# Reshaping a nanobody against a YolD-like protein

The target is a YolD-like family protein from Bacillota, possibly a single domain of it, and the binder is a 124-residue nanobody.

Target sequence: MKEEDRGMKKWAPYKSLIEQGAALNKLRYQKNKIEKPKISNERAEEINSILSFYDNETLAIKYFKDGYLYWIEGKLDKIDPLFKCLEINKHTIAFKDIIEVIKK

Starting nanobody: QVKLEESGGGSVQTGGSLRLTCAASGRTDEINTMGWFRQAPGKEREFVSGIVRSSGATGYADSVKGRFTISRDNAKNTVDLQMNSLKPEDTAIYYCAAILLPAARMIPENVDYWGQGTQVTVSS

Co-folded model of the target and the binder:
């Protein structure tokens, strides 16, 4: 969001080119988004069992965020079944966004 | 709305076996995970074993792996704990536990329903 109104005509072409570059970058980011992958019932049950019996092991978690997939690795700091989220390395990940969990 | 009743506790010698049974009644369709905790005198209640009712996935505390086996019968709403190669350090009150929420870690704070407990005593 621009903080300033356009107040100078001399700068309008330059400001417009900067805005076009930012718009193109935003379009690439939006264009590359994927839909959240569906996981099988078997995968969901495996994730459930890993969390239910978690015993402070290191996990690798694949999760979906805003159109992209990420991996994060570490021990869980918190599992919150009521709010359906977990904390790992200062990140909070909703259960619905978890795609895969691997014990290390 | 869920009631848990344990049976099968008792006294055995080191190396012996016992089988605990937990029968759930009431609104058992709401239970995600059942299992066992134990509490020795002067110690905190600790996880022993658990089983996810829908999938049959199991978990065990390291201290009992290879010696204890948990199983379920969803038709009877029971969970059994077969305890083999018992040691004096297994002496405790064993509590059946039921957890309603999926993915809730098997810790005492997450348990929704407890049984009254059954004493297991292992003599040397």
């Amino acid at each position: 969001m621009k903080e300033e109104d356009r107040g100078m005509k001399k700068w309008a072409p330059y400001k417009s080119l900067i805005e076009q570059g930012a718009a193109l970058n935003k379009l690439r980011y939006q264009k590359n988004k994927i839909e959240k992958p569906k996981i099988s019932n078997e995968r969901a049950e495996e994730i459930n069992s890993i969390l239910s019996f978690y015993d402070n092991e290191t996990l690798a978690i694949k999760y979906f965020k805003d159109g992209y997939l990420y991996w994060i690795e570490g021990k869980l700091d918190k599992i919150d079944p009521l709010f359906k989220c977990l904390e790992i390395n200062k990140h909070t990940i909703a259960f619905k966004d978890i795609i895969e969990v691997i014990k290390k | 709305q869920v009631k848990l009743e344990e049976s099968g506790g008792g006294s055995v010698q080191t190396g012996g076996s016992l089988r605990l049974t937990c029968a759930a009644s009431g609104r058992t369709d709401e239970i995600n995970t059942m299992g066992w905790f134990r509490q020795a005198p002067g110690k905190e209640r600790e996880f022993v074993s658990g089983i996810v009712r829908s999938s049959g996935a199991t978990g065990y505390a390291d201290s009992v792996k290879g010696r204890f086996t948990i199983s379920r019968d969803n038709a009877k709403n029971t969970v059994d704990l077969q305890m083999n190669s018992l040691k004096p350090e297994d002496t405790a009150i064993y509590y059946c536990a039921a957890i309603l929420l999926p993915a809730a870690r098997m810790i005492p704070e997450n348990v929704d329903y407890w049984g009254q407990g059954t004493q297991v005593t292992v003599s040397s």

The site comprises a helical stretch of the target from E45 to F53, the loop after it, and nearby I79, P81, L82 and F95. Numbering runs sequentially along each chain, not by an antibody scheme. Every structure and every effect on binding here is computed, not measured.

Initially, the binder's T33, F47, V52 and M106 gather around target F53, while its CDR3 runs past N48, L51, S52, Y54 and P81. Each mutant is compared with the parent sequence, meaning the best design so far. Substitutions always refer to the binder.

## 1. R105→H

With R105→H, the nanobody is predicted to bind far more weakly than the parent sequence. This CDR3 arginine packs against target Y54 and hydrogen-bonds to its backbone. Histidine, shorter and mostly uncharged, probably cannot do both, and the mutant has no reliable placement on the target.

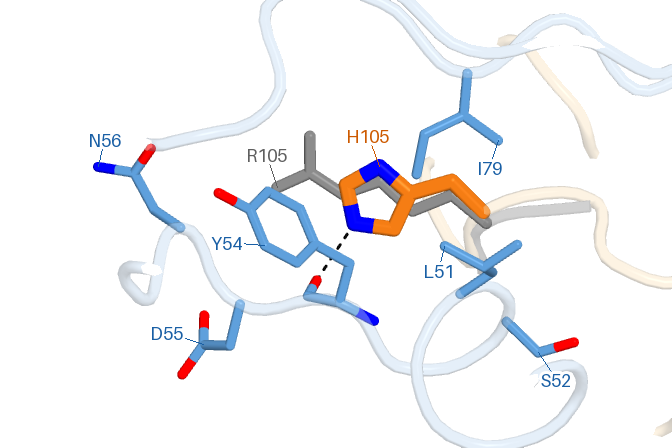
R105→H near target L51, Y54 and I79, with the old side chain gray, the new one orange and target residues blue. The close-ups each come from a single predicted structure, whose polar contacts are dashed; the description keeps to bonds found in a majority of the models.

## 2. G50→A, G59→A and R105→Y

The predicted effect of G50→A, G59→A and R105→Y is strongly detrimental. Both CDR2 glycines skim target F53, and each gains a methyl group, while a rigid ring replaces the arginine that reaches target Y54. The docking becomes uncertain, and any of these changes could be responsible.

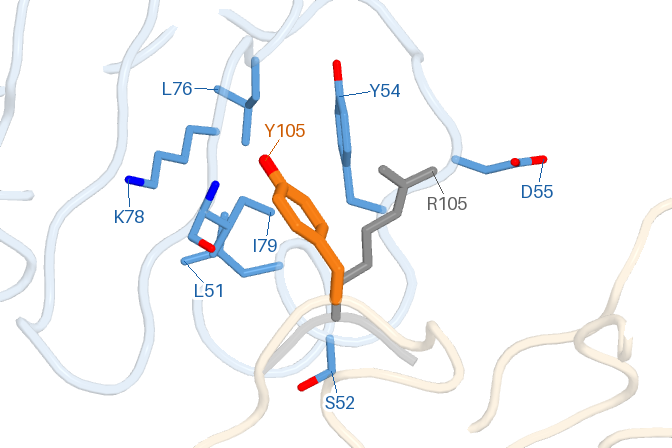
R105→Y, overlaid on the earlier pose, near target Y54, K78 and I79.

## 3. G50→L, A104→P and R105→Y

When G50→L, A104→P and R105→Y are combined, modelled affinity falls steeply. Leucine adds bulk beside target F53, proline constrains CDR3 where alanine rests on target P81, and the arginine is again removed. No convincing complex emerges to separate these effects.

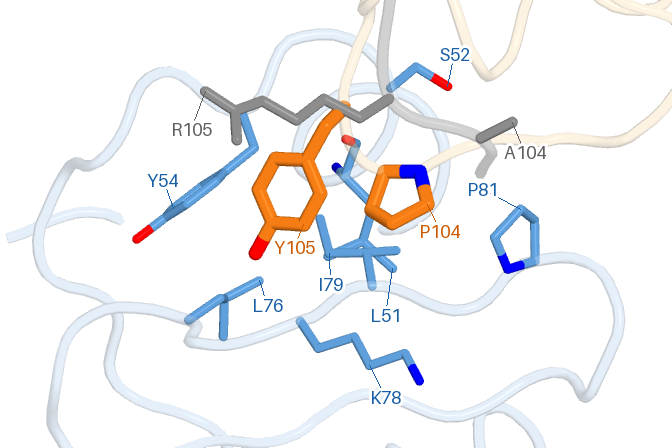
R105→Y and A104→P, overlaid on the earlier pose, near target Y54, I79 and P81.

## 4. T33→N, S55→D and A57→L

The mutant carrying T33→N, S55→D and A57→L likely engages the target far less well. In the parent, CDR1's T33 lies against target F53, and CDR2's S55 against target E45, while A57 grazes target S49 and F53. An aspartate beside E45 could be repelled, but with the binding mode unresolved and other changes present, that is conjecture.

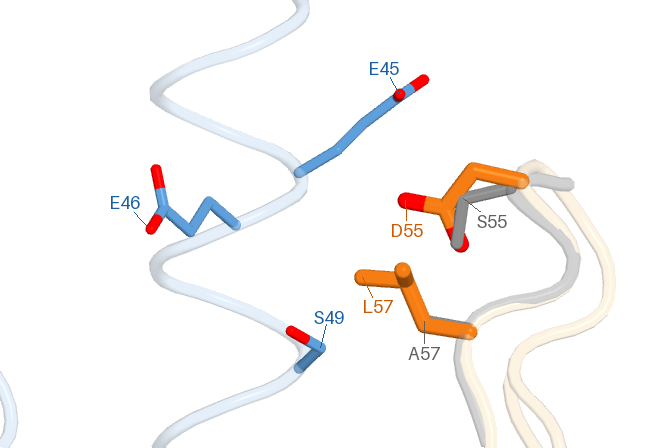
S55→D and A57→L, overlaid on the earlier pose, near target E45, E46 and S49.

## 5. T58→R

For T58→R, the prediction is no real difference. Threonine and arginine alike only brush target F53, suggesting that this CDR2 side chain points mostly away from the interface. Binder L101 loses its contact with target L82 at no evident cost, and the parent is retained.

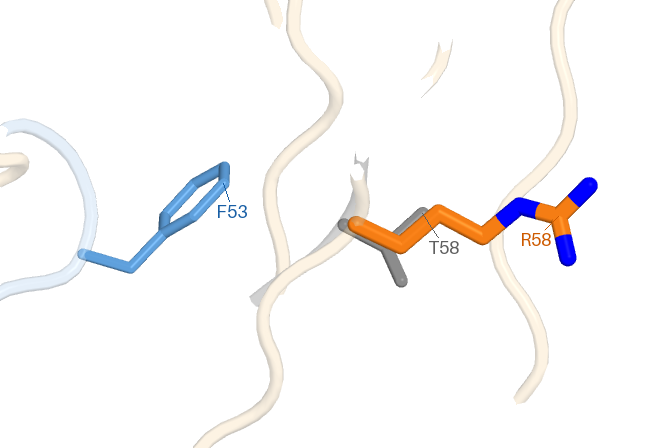
T58→R beside target F53.

## 6. R105→K

The R105→K mutant is a much weaker predicted binder than the parent. Lysine keeps the charge and the hydrogen bond to the target's Y54 backbone, but no longer packs on that residue. New contacts from binder N32 to target N48 and binder V52 to target S49 do not compensate. Arginine's broad, flat guanidinium group seems to offer more than charge.

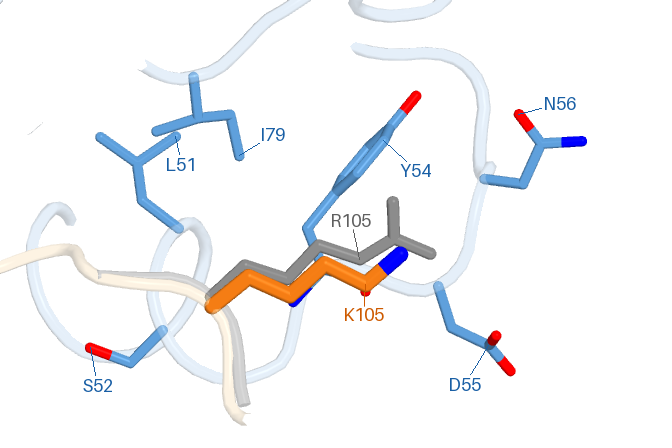
R105→K near target L51, Y54 and I79.

## 7. G59→T

G59→T has a severely unfavorable effect on computed binding. The glycine sits at the edge of target F53, and with threonine the nanobody finds no well-defined position. A side chain branched next to the backbone may be awkward here, though the contacts do not establish why.

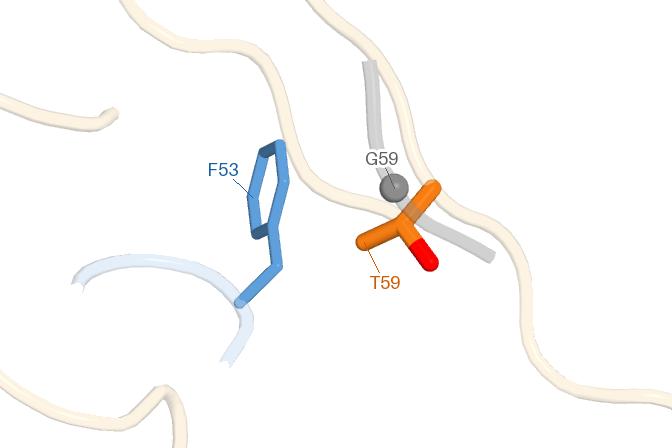
G59→T beside target F53.

## 8. G50→D

Introducing G50→D makes predicted affinity drop sharply. The glycine lies just beside target F53, between the binder's F47 and V52 in sequence. Aspartate would bring both bulk and charge to this nonpolar patch, which may explain why no dependable pose is found.

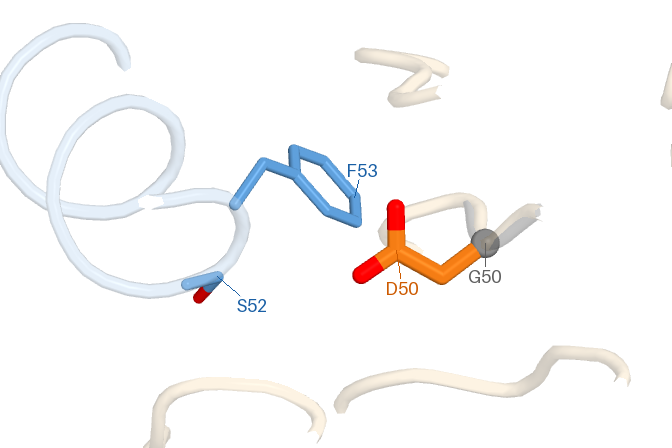
G50→D, overlaid on the earlier pose, near target S52 and F53.

## 9. T58→V

With T58→V, engagement likely remains steady. Valine swaps threonine's hydroxyl for a methyl and stays just as marginal to target F53. Like arginine, it points to a tolerant position that contributes little, and it is not carried forward.

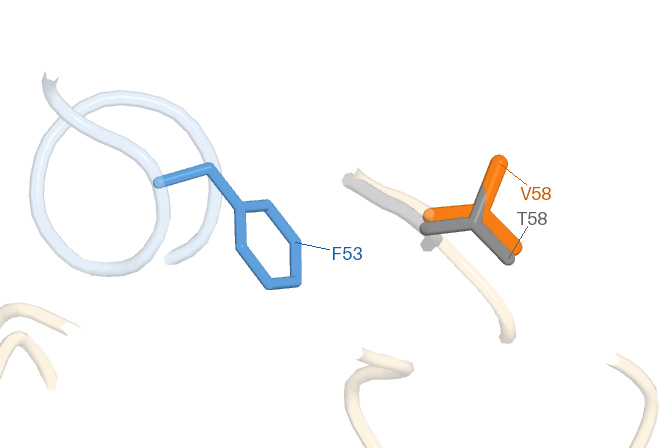
T58→V beside target F53.

## 10. G50→L

G50→L alone is predicted to be far worse. Leucine ought to suit the aromatic ring of target F53 better than aspartate does, yet the light glycine contact again gives way to an uncertain complex. The shared problem is probably size: glycine may leave the space that the ring needs.

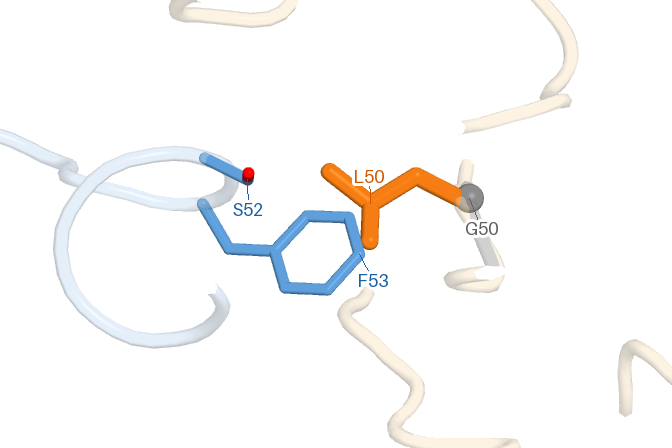
G50→L, overlaid on the earlier pose, near target S52 and F53.

## 11. V52→I

The nanobody with V52→I is predicted to bind more strongly than the parent. Valine at this CDR2 position packs only on target F53, whereas isoleucine also reaches N48 and S49. The extra carbon appears to fill space along the helix while preserving the branched, nonpolar shape. This mutant becomes the parent sequence.

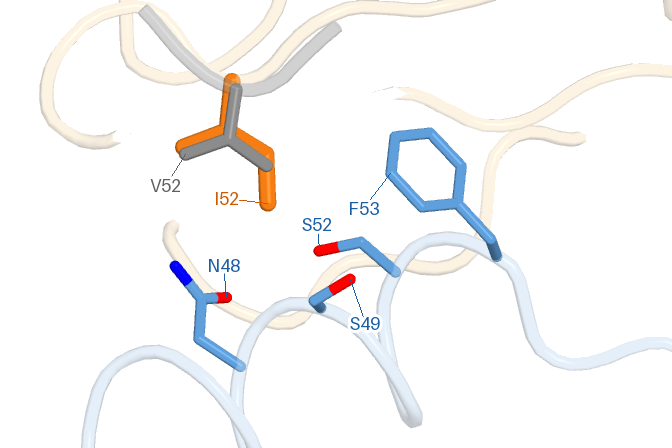
V52→I near target N48, S49 and F53.

## 12. G50→D, G59→F and P102→G

Together, G50→D, G59→F and P102→G are highly detrimental to modelled binding. Both glycines bordering target F53 acquire side chains, and CDR3 loses a rigid proline that grazes target N48 and P81. No credible docking results. G50→D was damaging enough alone in the earlier parent, so we learn little about the other substitutions.

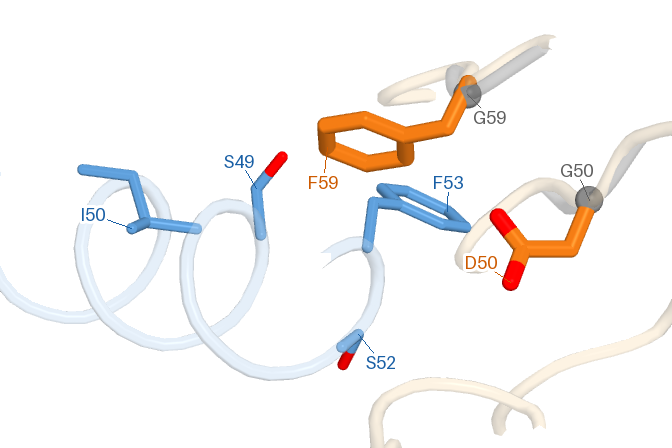
G59→F and G50→D, overlaid on the earlier pose, near target S49, S52 and F53.

## 13. N32→R, S55→I and G59→K

With N32→R, S55→I and G59→K, predicted affinity holds steady. In CDR1, R32 gives up asparagine's faint contact with target N48. I55 rests on target E45 as serine did, and K59 now packs on target F53, so position 59 can accept a side chain, at least in this company.

Elsewhere, the binder gains hydrogen bonds from S54 to target E45 and from A103 to target S52, plus T33 packing on target F53. Its D62 also moves away from the like-charged target D55. However, binder F47 leaves target F53 and binder I52 leaves target N48. These shifts seem to cancel, and the parent stays.

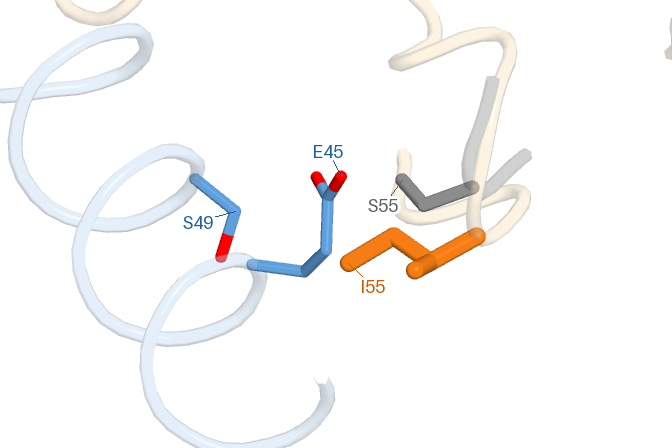
S55→I near target E45 and S49.

## 14. P102→F

The P102→F mutant likely engages the target more tightly. Where proline merely skirts target N48 and P81, phenylalanine packs against N48 and F95, plausibly covering surface that the smaller ring left exposed. Binder N32 also gains a hydrogen bond to target N48, and binder T33 settles against target F53. This becomes the parent, now carrying I52 and F102.

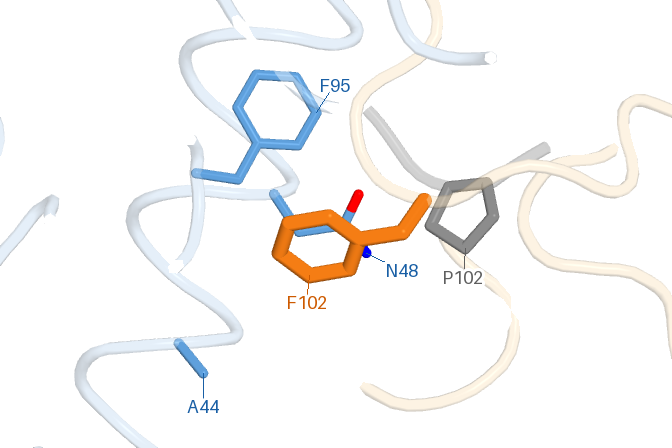
P102→F near target A44, N48 and F95.

## 15. A57→S, L100→T and A103→G

For A57→S, L100→T and A103→G, the computed verdict is about even. Position 57 still just grazes target S49 and F53, and CDR3 position 100 makes no lasting contact either way. G103 keeps the backbone hydrogen bond to target N48 but loses alanine's packing on L51 and F95. Binder F102 picks up target I47, perhaps offsetting that loss. The parent is unchanged.

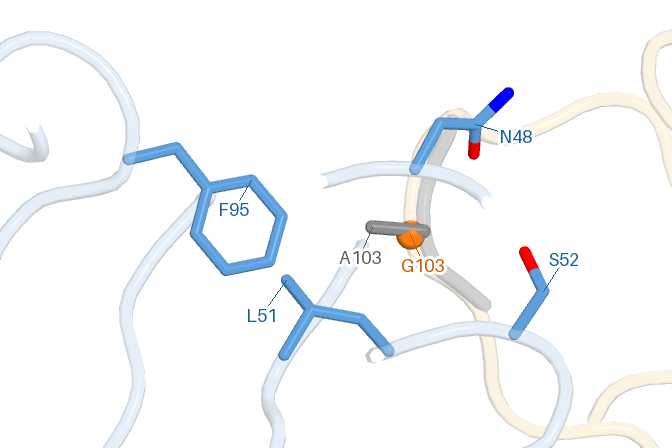
A103→G near target N48, L51 and F95.

## 16. R105→K

In the current parent, R105→K gives a weaker predicted binder. This time lysine loses both the hydrogen bond and the packing at target Y54, only brushing L51, S52, Y54 and I79. The gains elsewhere in the nanobody do not appear to make arginine dispensable.

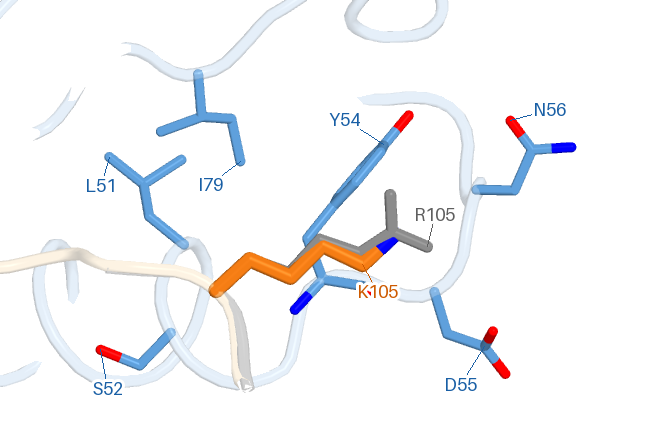
R105→K near target L51, S52, Y54 and I79.

## 17. A57→S

On its own, A57→S has a neutral effect on predicted binding. Serine remains as peripheral to target S49 and F53 as alanine, and its hydroxyl finds no partner on the target. The parent is kept.

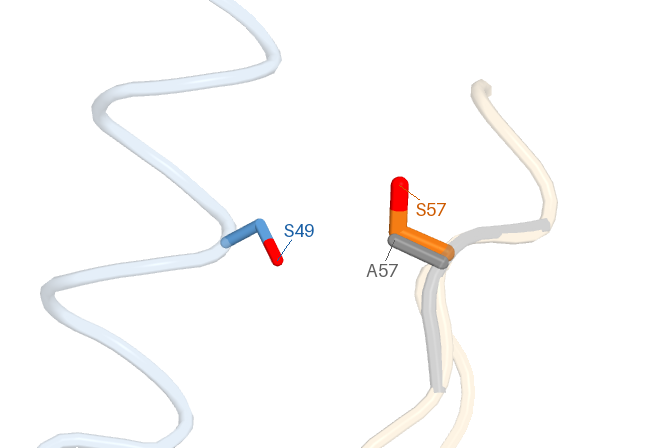
A57→S beside target S49.

## 18. A57→S, L100→T and A103→N

When A57→S, L100→T and A103→N are made together, modelled affinity rises. S57 stays peripheral, and T100 has no steady target contact. N103 retains alanine's backbone hydrogen bond to target N48 and its packing on L51 and F95, while its amide adds a hydrogen bond to the N48 backbone.

Binder R105 also reaches target I79, although the N32 bond to target N48, T33 packing on target F53 and F102 packing on target F95 disappear. Mutant 15 differs only in having glycine at 103, which points to asparagine as the useful change, though it is never tested alone. All three substitutions enter the parent sequence.

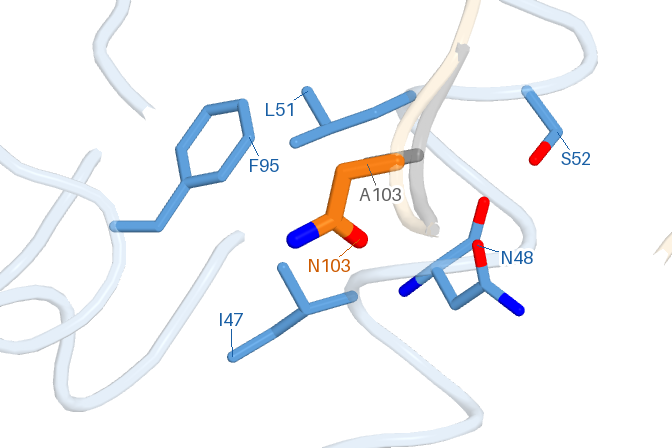
A103→N near target N48, L51 and F95.

## 19. S57→N, L101→Y and N103→K

With S57→N, L101→Y and N103→K, engagement likely fades dramatically. Yet N57 now packs on target S49, and Y101 adds target L82 to leucine's contact with P81. K103 keeps its backbone bond and packs on target N48, L51 and F95, but loses the amide's hydrogen bond. Binder S54 also loses its bond to target E45. Those losses, or a charge against nonpolar residues, may outweigh the added packing, but no single substitution can be blamed.

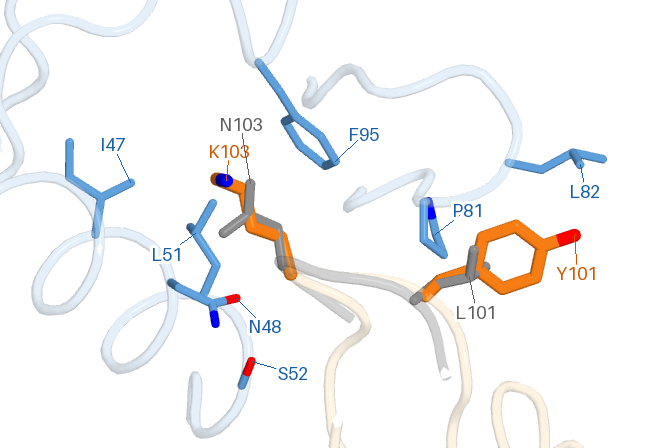
N103→K and L101→Y near target N48, L51, P81, L82 and F95.

## What this target wants from a binder

The best design is mutant 18, carrying V52→I, A57→S, L100→T, P102→F and A103→N. It is predicted to bind far better than the starting nanobody, with a confidently modelled interface.

Final sequence: QVKLEESGGGSVQTGGSLRLTCAASGRTDEINTMGWFRQAPGKEREFVSGIIRSSGSTGYADSVKGRFTISRDNAKNTVDLQMNSLKPEDTAIYYCAAITLFNARMIPENVDYWGQGTQVTVSS

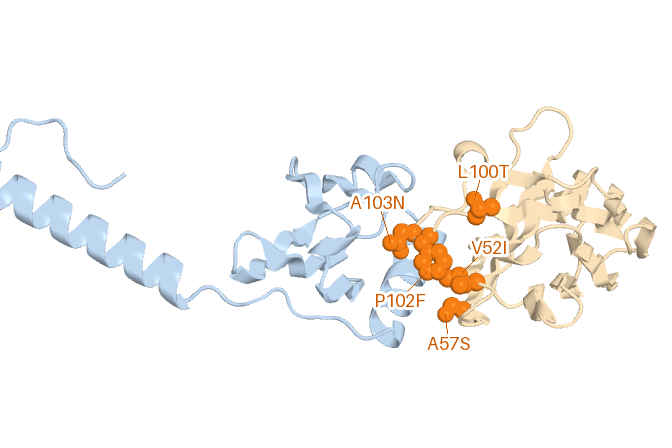
The final complex, with the target pale blue, the binder pale orange and side chains that differ from the start as orange spheres.

The predictions favor a nonpolar cradle for target F53, built from binder F47, I52 and M106, with glycine at 50 apparently leaving room. In CDR3, they favor phenylalanine at 102 against target N48, asparagine at 103 to bond with that residue's backbone while covering L51 and F95, and arginine at 105 to hold target Y54. Binder L101 and A104 rest on target P81, the M106 backbone pairs with target S52, and binder S54 and S55 meet target E45.

Binder position 58 is permissive, and small changes at 57 and 100 seem tolerated. The predictions argue against replacing R105, even with lysine, against enlarging G50, and against threonine at 59. Aspartate at 55 and lysine at 103 are also suspect, though each was tried only alongside other substitutions.